# Fitting a minibinder to the helices of a sigma factor

A tyrosine stands on the first helix of a sigma-70 family RNA polymerase sigma factor from Gracilibacillus, offering its broad ring to a prospective partner. Around it lie greasy side chains, glutamines and charged residues. This surface is the target for a 70-residue minibinder.

Target sequence: MDIQQLYKLYIHDVYRYLLSLCKEKSLAEDLTQDTFMKAYQALDSSPPKALKSWLIKIAYHTFIDYKRRMRKMDYQPPDYFITFSSDNTVETEWQKNTDKEELYWKLEQLKPIQKKAIVLCDLQGFSYKEAASILAIKENTLKTHIFRGRGKLRQLYRKGSVENE

Starting binder: PTILELFESGDPAAAFDAFARVRLAEERIRAGQYDLVEPEALEFLRTFSPREIRRLYREFMELARRHLRQ

In silico complex, binder last:
């Protein structure tokens, strides 16, 4: 299989998926390239026929490995460094004004597993079986996360309309 | 096409192909896995200086970022 064809076909899908998880363009861009590096290394190992699902699984694990590495550093940096986990680049501010950015911001209010399930199924169009495989959970567990995540999103949109129940 | 031609093609997928081949070769060399190093990538690493290679990496990253932001 040709790595250039794989890159052309799926680079934007992988990027959009990673952007939905990390909210920061620069990080999502770097993790996208890391994802394709891992895919390139794995191609000699007989990749599966469902290439998009396989790539998104690699992307998910790439993000989780990044998050785990950040946790293991578990340091309190001296206050003479400005944190750069913020968010407010010119491009970040520009995207803040879109309906997509508002949805992703609300998704951050969900439990992590609920967010991951909704992103895969509702935004990326994976079946419940495929999404459960990607997340390494049972299909019924995935369905529960989706049900609860959708419920929480409904509450967040209702709260934005200032209606109390 | 050669690795250099792929880097300089202006095509993000071709440039990624070149980038991946050279980076994998570097990784395998550092790991002592010399029998797994692609011969053309090894020749590229011997031919071009570290400064030239870093420039090509930087140009690839900029090309890829522009492509993703379209």
């Amino acid at each position: 299989m040709d790595i250039q064809q794989l890159y052309k076909l799926y680079i934007h899908d992988v990027y959009r998926y990673l952007l939905s998880l990390c909210k920061e363009k620069s990080l999502a861009e770097d993790l996208t390239q890391d994802t394709f590096m891992k895919a390139y290394q794995a191609l000699d190992s007989s990749p599966p026929k469902a290439l998009k699902s396989w790539l998104i699984k690699i992307a998910y694990h790439t993000f989780i490995d990044y998050k785990r590495r950040m946790r293991k550093m578990d340091y309190q940096p001296p206050d003479y460094f400005i944190t750069f986990s913020s968010d407010n680049t010119v491009e970040t501010e520009w995207q803040k004004n879109t309906d997509k950015e508002e949805l992703y911001w609300k998704l951050e209010q969900l439990k992590p597993i609920q967010k991951k399930a909704i992103v895969l199924c509702d935004l990326q169009g994976f079946s419940y079986k495929e999404a459960a495989s990607i997340l390494a959970i049972k299909e019924n567990t995935l369905k529960t996360h989706i049900f609860r995540g959708r419920g929480k999103l409904r509450q967040l949109y209702r709260k934005g309309s200032v209606e109390n129940e | 096409p050669t690795i250099l031609e792929l880097f300089e093609s202006g095509d993000p997928a071709a440039a990624f192909d070149a980038f991946a081949r050279v980076r994998l070769a570097e990784e395998r060399i550092r790991a002592g896995q010399y029998d797994l190093v692609e011969p053309e990538a090894l020749e590229f690493l011997r031919t071009f200086s570290p400064r030239e290679i870093r420039r090509l990496y930087r140009e690839f990253m900029e090309l890829a970022r522009r492509h993703l932001r379209q």

Nothing here has been made or tested in a lab, so every structure and binding effect is a computed prediction.

That tyrosine is the target's Tyr7. The binder lays its second helix across it and reaches toward the target's Tyr15 and Glu29 with its fourth. Mutations are always in the binder, and each mutant is compared with the parent sequence, meaning the best design up to that point.

## 1. What does Pro12Tyr do beside the target's tyrosine?

Pro12, at the start of the binder's second helix, only grazes the target's Tyr7.

Prediction: The mutant ranks far worse, and the model cannot place it reliably. Proline often suits the first turn of a helix, so the loss may reflect local shape, or too little room for a large ring.

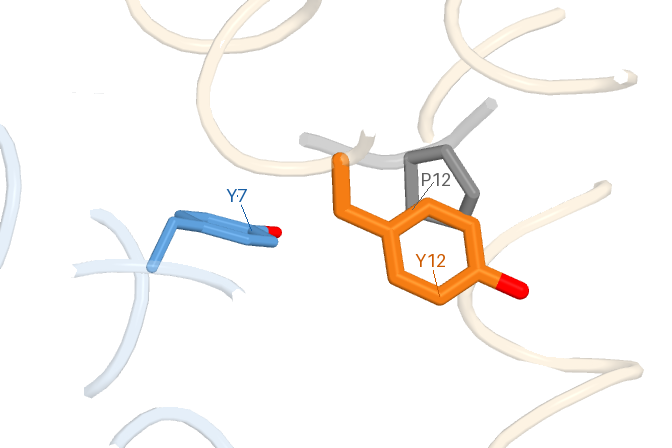
Pro12Tyr overlaid on the parent's pose near Tyr7, with the old side chain in gray, the new one in orange and target residues in blue. Dashes in these pictures mark polar contacts in a single prediction; only those that persist from model to model count as bonds in the text.

## 2. How does Asp11Gln fare in the loop?

Asp11, just before the second helix, forms a salt bridge with the target's Lys8.

Prediction: Predicted affinity is lower. The neutral glutamine makes no lasting contact with the target, though one substitution cannot show whether the missing charge is to blame.

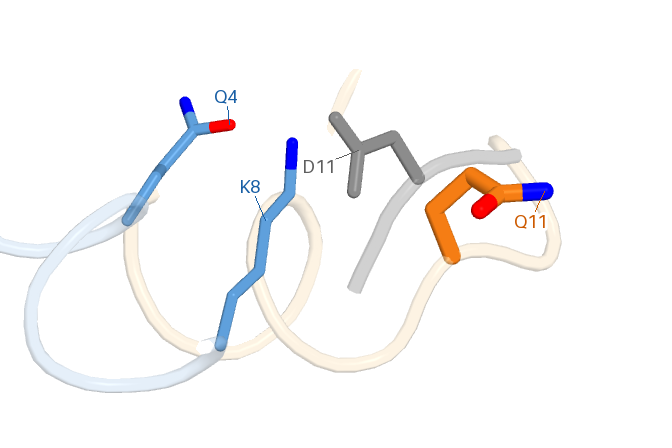
Asp11Gln with the target's Gln4 and Lys8.

## 3. What happens when Pro12Tyr is paired with Phe19Thr?

Pro12 brushes the target's Tyr7, while Phe19, farther along the same helix, has no consistent contact with the target.

Prediction: The pair ranks far worse, with no dependable binding mode. Pro12Tyr does this by itself, so we learn only that Phe19Thr fails to rescue it.

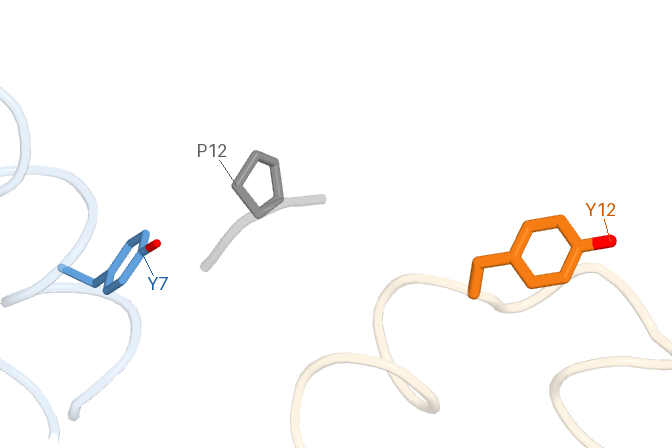
Pro12Tyr near the target's Tyr7, superimposed on the parent's pose.

## 4. What follows from Phe16Glu with Glu27Asp?

Phe16 rests in a hydrophobic patch formed by the target's Ile3, Tyr7, Phe36 and Met37. At the helix's far end, Glu27 hydrogen-bonds to the target's Gln41.

Prediction: Predicted affinity falls steeply, and the placement becomes uncertain. Burying a carboxylate among greasy side chains is usually costly, and the shorter aspartate may not reach Gln41. Their effects cannot be separated here.

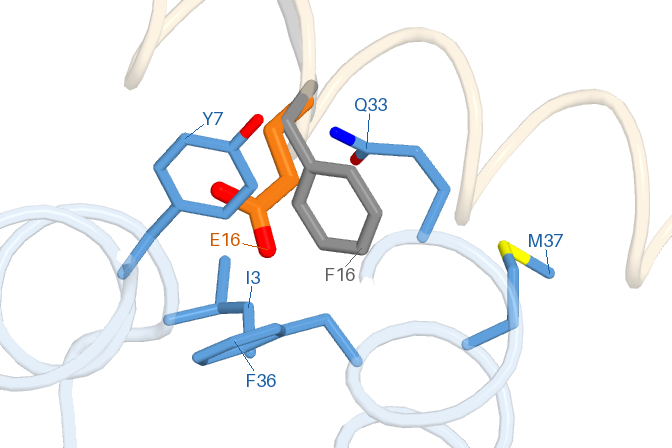
Phe16Glu overlaid on the parent's pose, among the target's Ile3, Tyr7, Phe36 and Met37.

## 5. How does Phe16Ile suit the hydrophobic patch?

This mutation swaps the ring lying against the target's Ile3, Tyr7, Phe36 and Met37 for a branched aliphatic group.

Prediction: It ranks far worse. No trustworthy complex emerges, suggesting that hydrophobicity alone is not enough. Isoleucine is smaller and branches close to the backbone, so it probably cannot fill the same space.

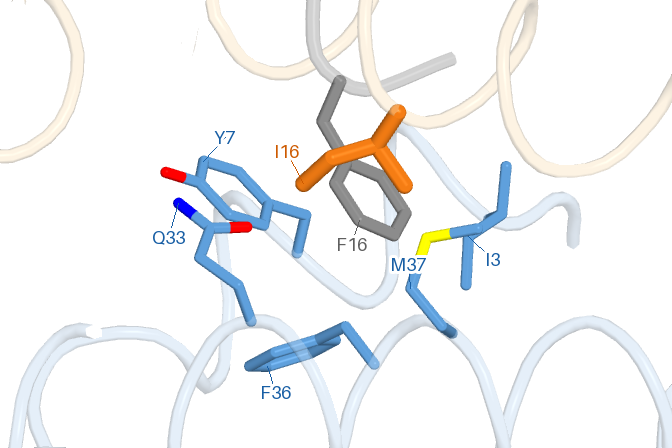
Phe16Ile with the target's Ile3, Tyr7, Phe36 and Met37.

## 6. And what of Phe16Leu?

Leucine branches one carbon farther out, as Phe16 does on its way into that same patch.

Prediction: Predicted affinity is much lower. Leu16 keeps the target's Tyr7 and Phe36 but loses Ile3 and Met37, and a new contact between the binder's Ala64 and the target's Gln33 does not compensate. The patch appears to need the breadth of an aromatic ring.

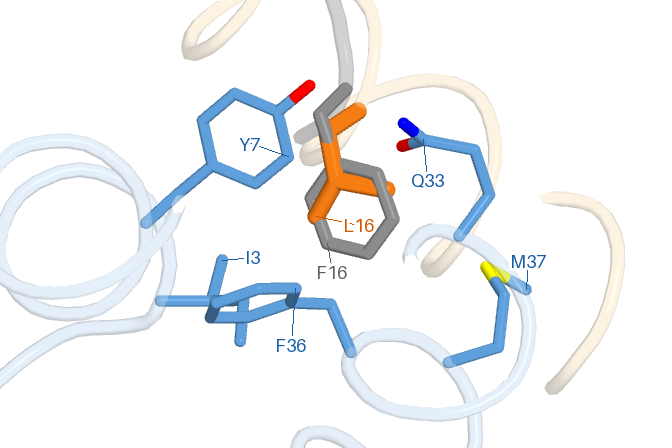
Phe16Leu beside the target's Ile3, Tyr7, Phe36 and Met37.

## 7. What comes of Ala20Gly with Leu68Tyr?

Ala20 sits against the target's Tyr40. On the binder's fourth helix, Leu68 nestles among the target's Ile11, His12, Tyr15 and Glu29.

Prediction: This combination ranks far worse, and its position on the target is unresolved. Glycine removes a methyl group and tends to weaken helices, while tyrosine may crowd the leucine's niche. Either could be responsible.

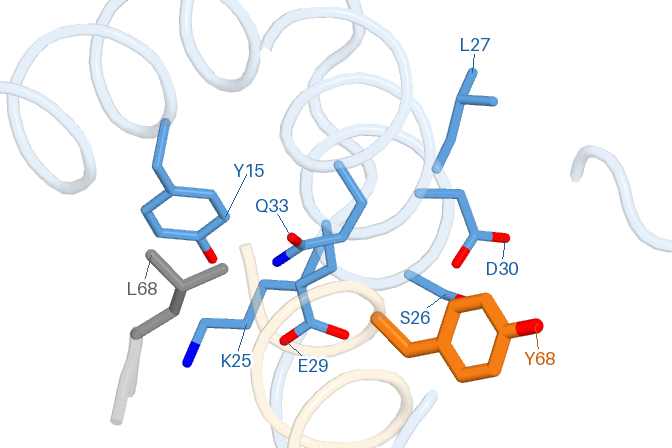
Leu68Tyr superimposed on the parent's pose, near the target's Tyr15, Glu29 and Gln33.

## 8. What does Asp11Tyr make of the loop position?

Here an aromatic ring replaces the aspartate that pairs with the target's Lys8.

Prediction: Predicted affinity is about the same, and the parent sequence stays. Tyr11 finds no stable partner, and the binder's His67 loses its packing against the target's His12. The salt bridge therefore seems dispensable, and its loss alone does not explain the glutamine result.

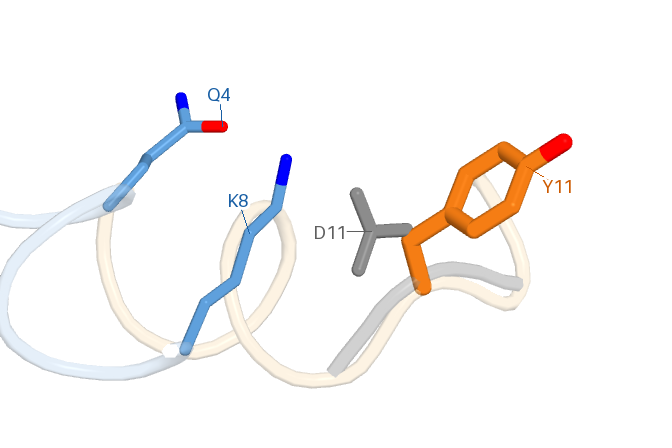
Asp11Tyr with the target's Gln4 and Lys8.

## 9. How does Leu68Val fit on the fourth helix?

Leu68 reaches the target's Ile11, His12, Tyr15 and Glu29. Valine is also hydrophobic, but one carbon smaller.

Prediction: The ranking is far worse, with no convincing docked arrangement. This single mutation shows that the position matters. Valine probably falls short of the niche, and it is also a poorer helix former.

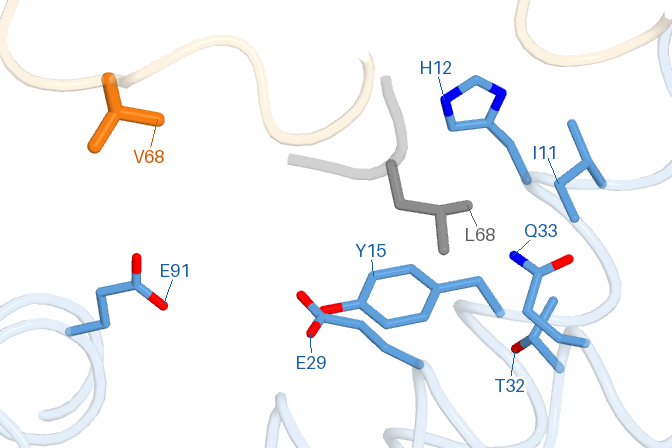
Leu68Val overlaid on the parent's pose, with the target's Ile11, His12, Tyr15 and Glu29.

## 10. Where does Asp11Ser leave the design?

A small hydroxyl side chain now takes the place of Asp11, the partner of the target's Lys8.

Prediction: Predicted affinity drops sharply, and the model settles on no reliable pose. Glutamine, tyrosine and serine all remove the charge, yet fare very differently. The contacts do not explain the spread.

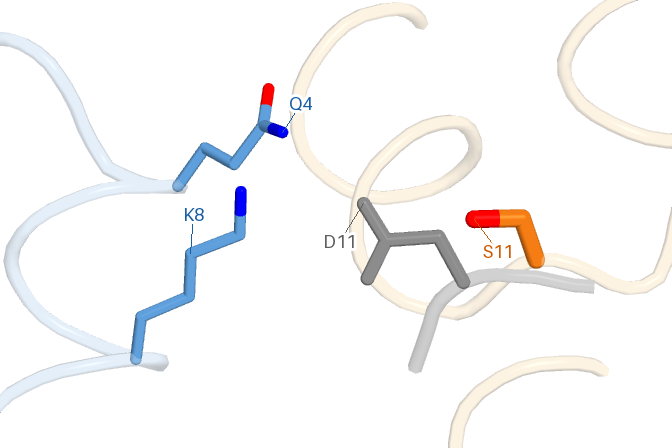
Asp11Ser beside the target's Gln4 and Lys8.

## 11. What does Ala13Asp do against the target's first helix?

The methyl group of Ala13 tucks between the target's Gln4, Tyr7 and Lys8.

Prediction: The mutant ranks far worse and cannot be docked with confidence. Although Lys8 offers a nearby positive charge, the spot is probably too tight for a larger side chain that also needs water around it.

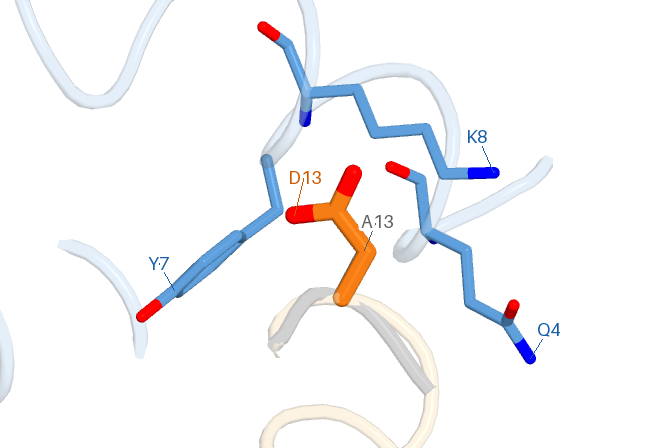
Ala13Asp superimposed on the parent's pose, among the target's Gln4, Tyr7 and Lys8.

## 12. How do Ala13Tyr and Ala20Ser work together?

Both alanines face the target from the second helix, Ala13 meeting Gln4, Tyr7 and Lys8, and Ala20 meeting Tyr40.

Prediction: Much lower predicted affinity comes with an ill-defined complex. A ring at position 13 could hold the helices apart, and serine brings a polar group to a nonpolar contact. Neither mutation is isolated.

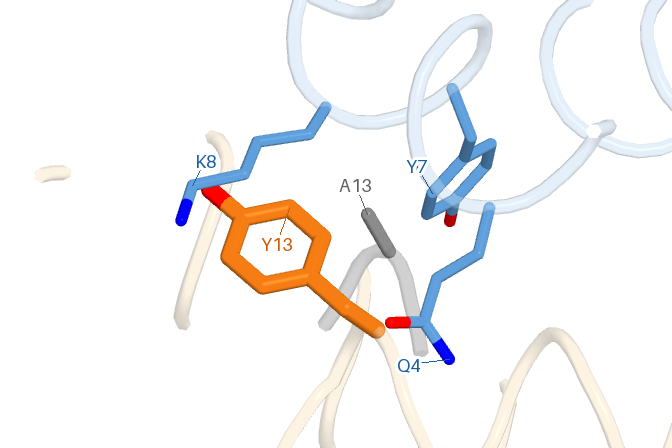
Ala13Tyr with the target's Gln4, Tyr7 and Lys8.

## 13. What is the effect of Ala20Val with Leu24Gln?

Ala20 and Leu24, a helical turn apart, both lean on the target's Tyr40. Leu24 also touches its Gln41.

Prediction: Together they rank far worse, leaving the binding mode in doubt. Valine may be too bulky, or glutamine too polar to cover the ring. Ala20 has changed only alongside other residues, so its own tolerance is unknown.

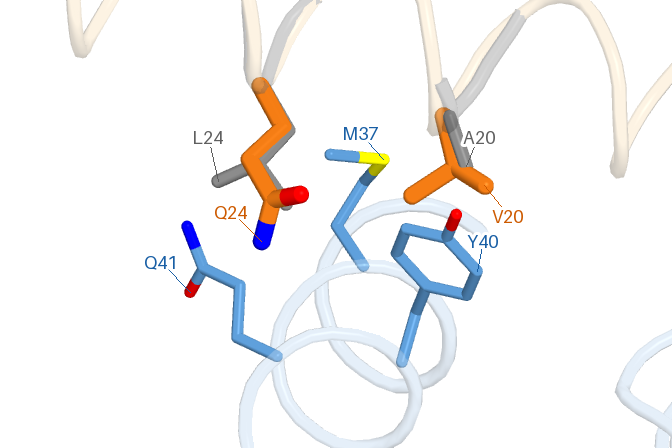
Ala20Val and Leu24Gln overlaid on the parent's pose, near the target's Met37, Tyr40 and Gln41.

## 14. What do Asp17Glu and Glu26Gln change?

Asp17 lies against the target's Ile3 and Gln4 and hydrogen-bonds to the latter. Glu26, on the same binder helix, has no regular partner on the target.

Prediction: Predicted affinity is higher, and this mutant becomes the parent sequence. Glu17 keeps the aspartate's contacts, while Gln26 stays off the target. The pose shifts, and the binder's His67 no longer packs against the target's His12. Glutamate's longer reach and greater liking for helices may help, but the gain belongs to the pair.

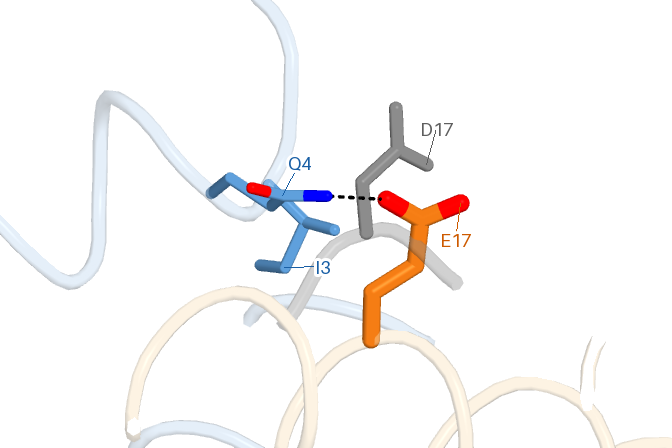
Asp17Glu with the target's Ile3 and Gln4.

## 15. How do Arg58Asp and Arg65Lys affect the fourth helix?

In the new parent sequence, Arg65 rests on the target's Glu29 and forms a salt bridge with its Asp30. Arg58 makes no persistent target contact.

Prediction: The ranking is essentially unchanged, so neither mutation is kept. Lys65 still meets Glu29 but lacks the salt bridge, and Asp58 touches nothing steadily on the target. As the pose moves, the binder's His67 regains the target's His12, while its Phe19 and Met61 lose contact with the target's Tyr80. These changes may offset one another.

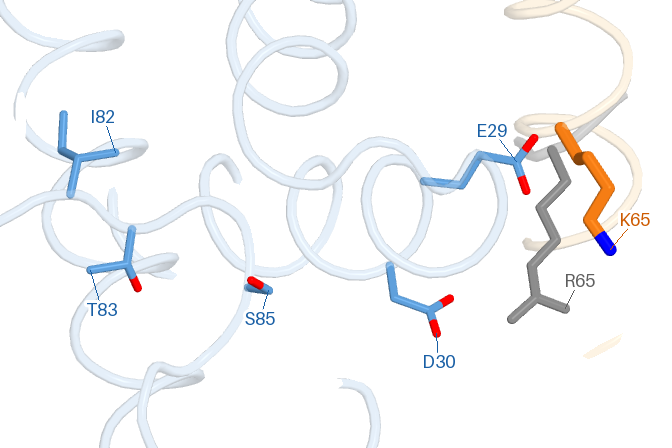
Arg65Lys near the target's Glu29 and Asp30.

## 16. How does Ala13Met sit between the helices?

Methionine puts a long, flexible, uncharged chain where Ala13 meets the target's Gln4, Tyr7 and Lys8.

Prediction: Predicted affinity is far lower, and no credible pose is found. With aspartate also ranking far worse here, size is the likeliest common cause.

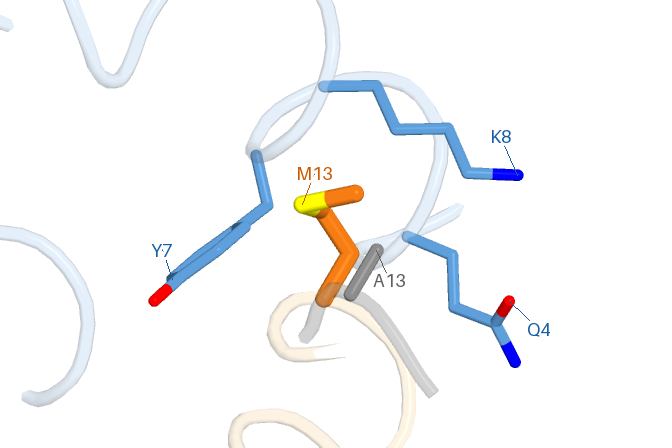
Ala13Met superimposed on the parent's pose, with the target's Gln4, Tyr7 and Lys8.

## 17. What does Tyr34Glu do from a loop?

Tyr34 lies in a binder loop beyond the second helix and has no sustained contact with the target.

Prediction: The mutant ranks better and becomes the parent sequence. Glu34 also stays clear of the target, but the pose adjusts and the binder's Met61 gains a contact with the target's Asp30. The benefit is presumably indirect, perhaps through loop shape or overall charge; the contacts do not settle it.

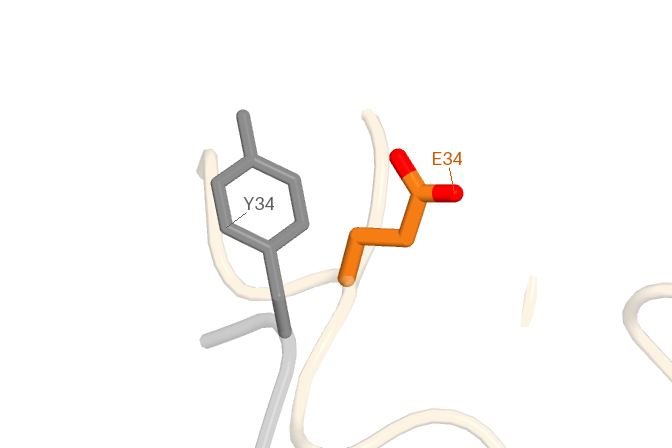
Tyr34Glu, with no target residue close enough to be drawn.

## What this target wants

The best design carries Asp17Glu, Glu26Gln and Tyr34Glu. It ranks far better than the starting binder, and its interface is predicted with confidence.

Final binder: PTILELFESGDPAAAFEAFARVRLAQERIRAGQEDLVEPEALEFLRTFSPREIRRLYREFMELARRHLRQ

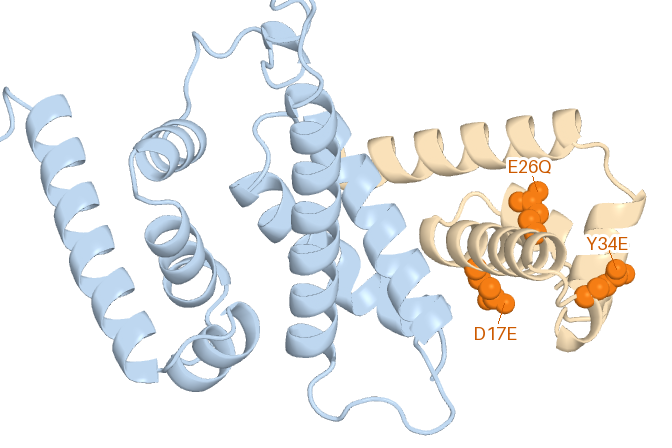
The final complex, with the target in pale blue, the binder in pale orange and side chains that differ from the start as orange spheres.

The predictions favor a broad aromatic ring at binder position 16, spanning the target's Ile3, Tyr7, Phe36 and Met37, and leucine at 68, against its Ile11, Tyr15 and Glu29. They also favor a tiny side chain at 13, beside the target's Tyr7, and keeping Pro12 next door. Ala20 and Leu24 supply nonpolar cover for the target's Tyr40, though neither is tested alone.

Polar contacts surround this core. The binder's Glu17 and Glu27 hydrogen-bond to the target's Gln4 and Gln41 respectively, although Glu17 also lies near the like-charged Asp2. The binder's Arg65 and Arg69 pair with the target's Glu29, and Asp11 with its Lys8. Individual salt bridges appear negotiable, but replacements for Asp11 behave erratically.

The predictions argue against shrinking Phe16 or Leu68, enlarging Ala13, or putting tyrosine at 12. They favor leaving the close-packed core intact and exploring its rim and the positions that do not touch the target.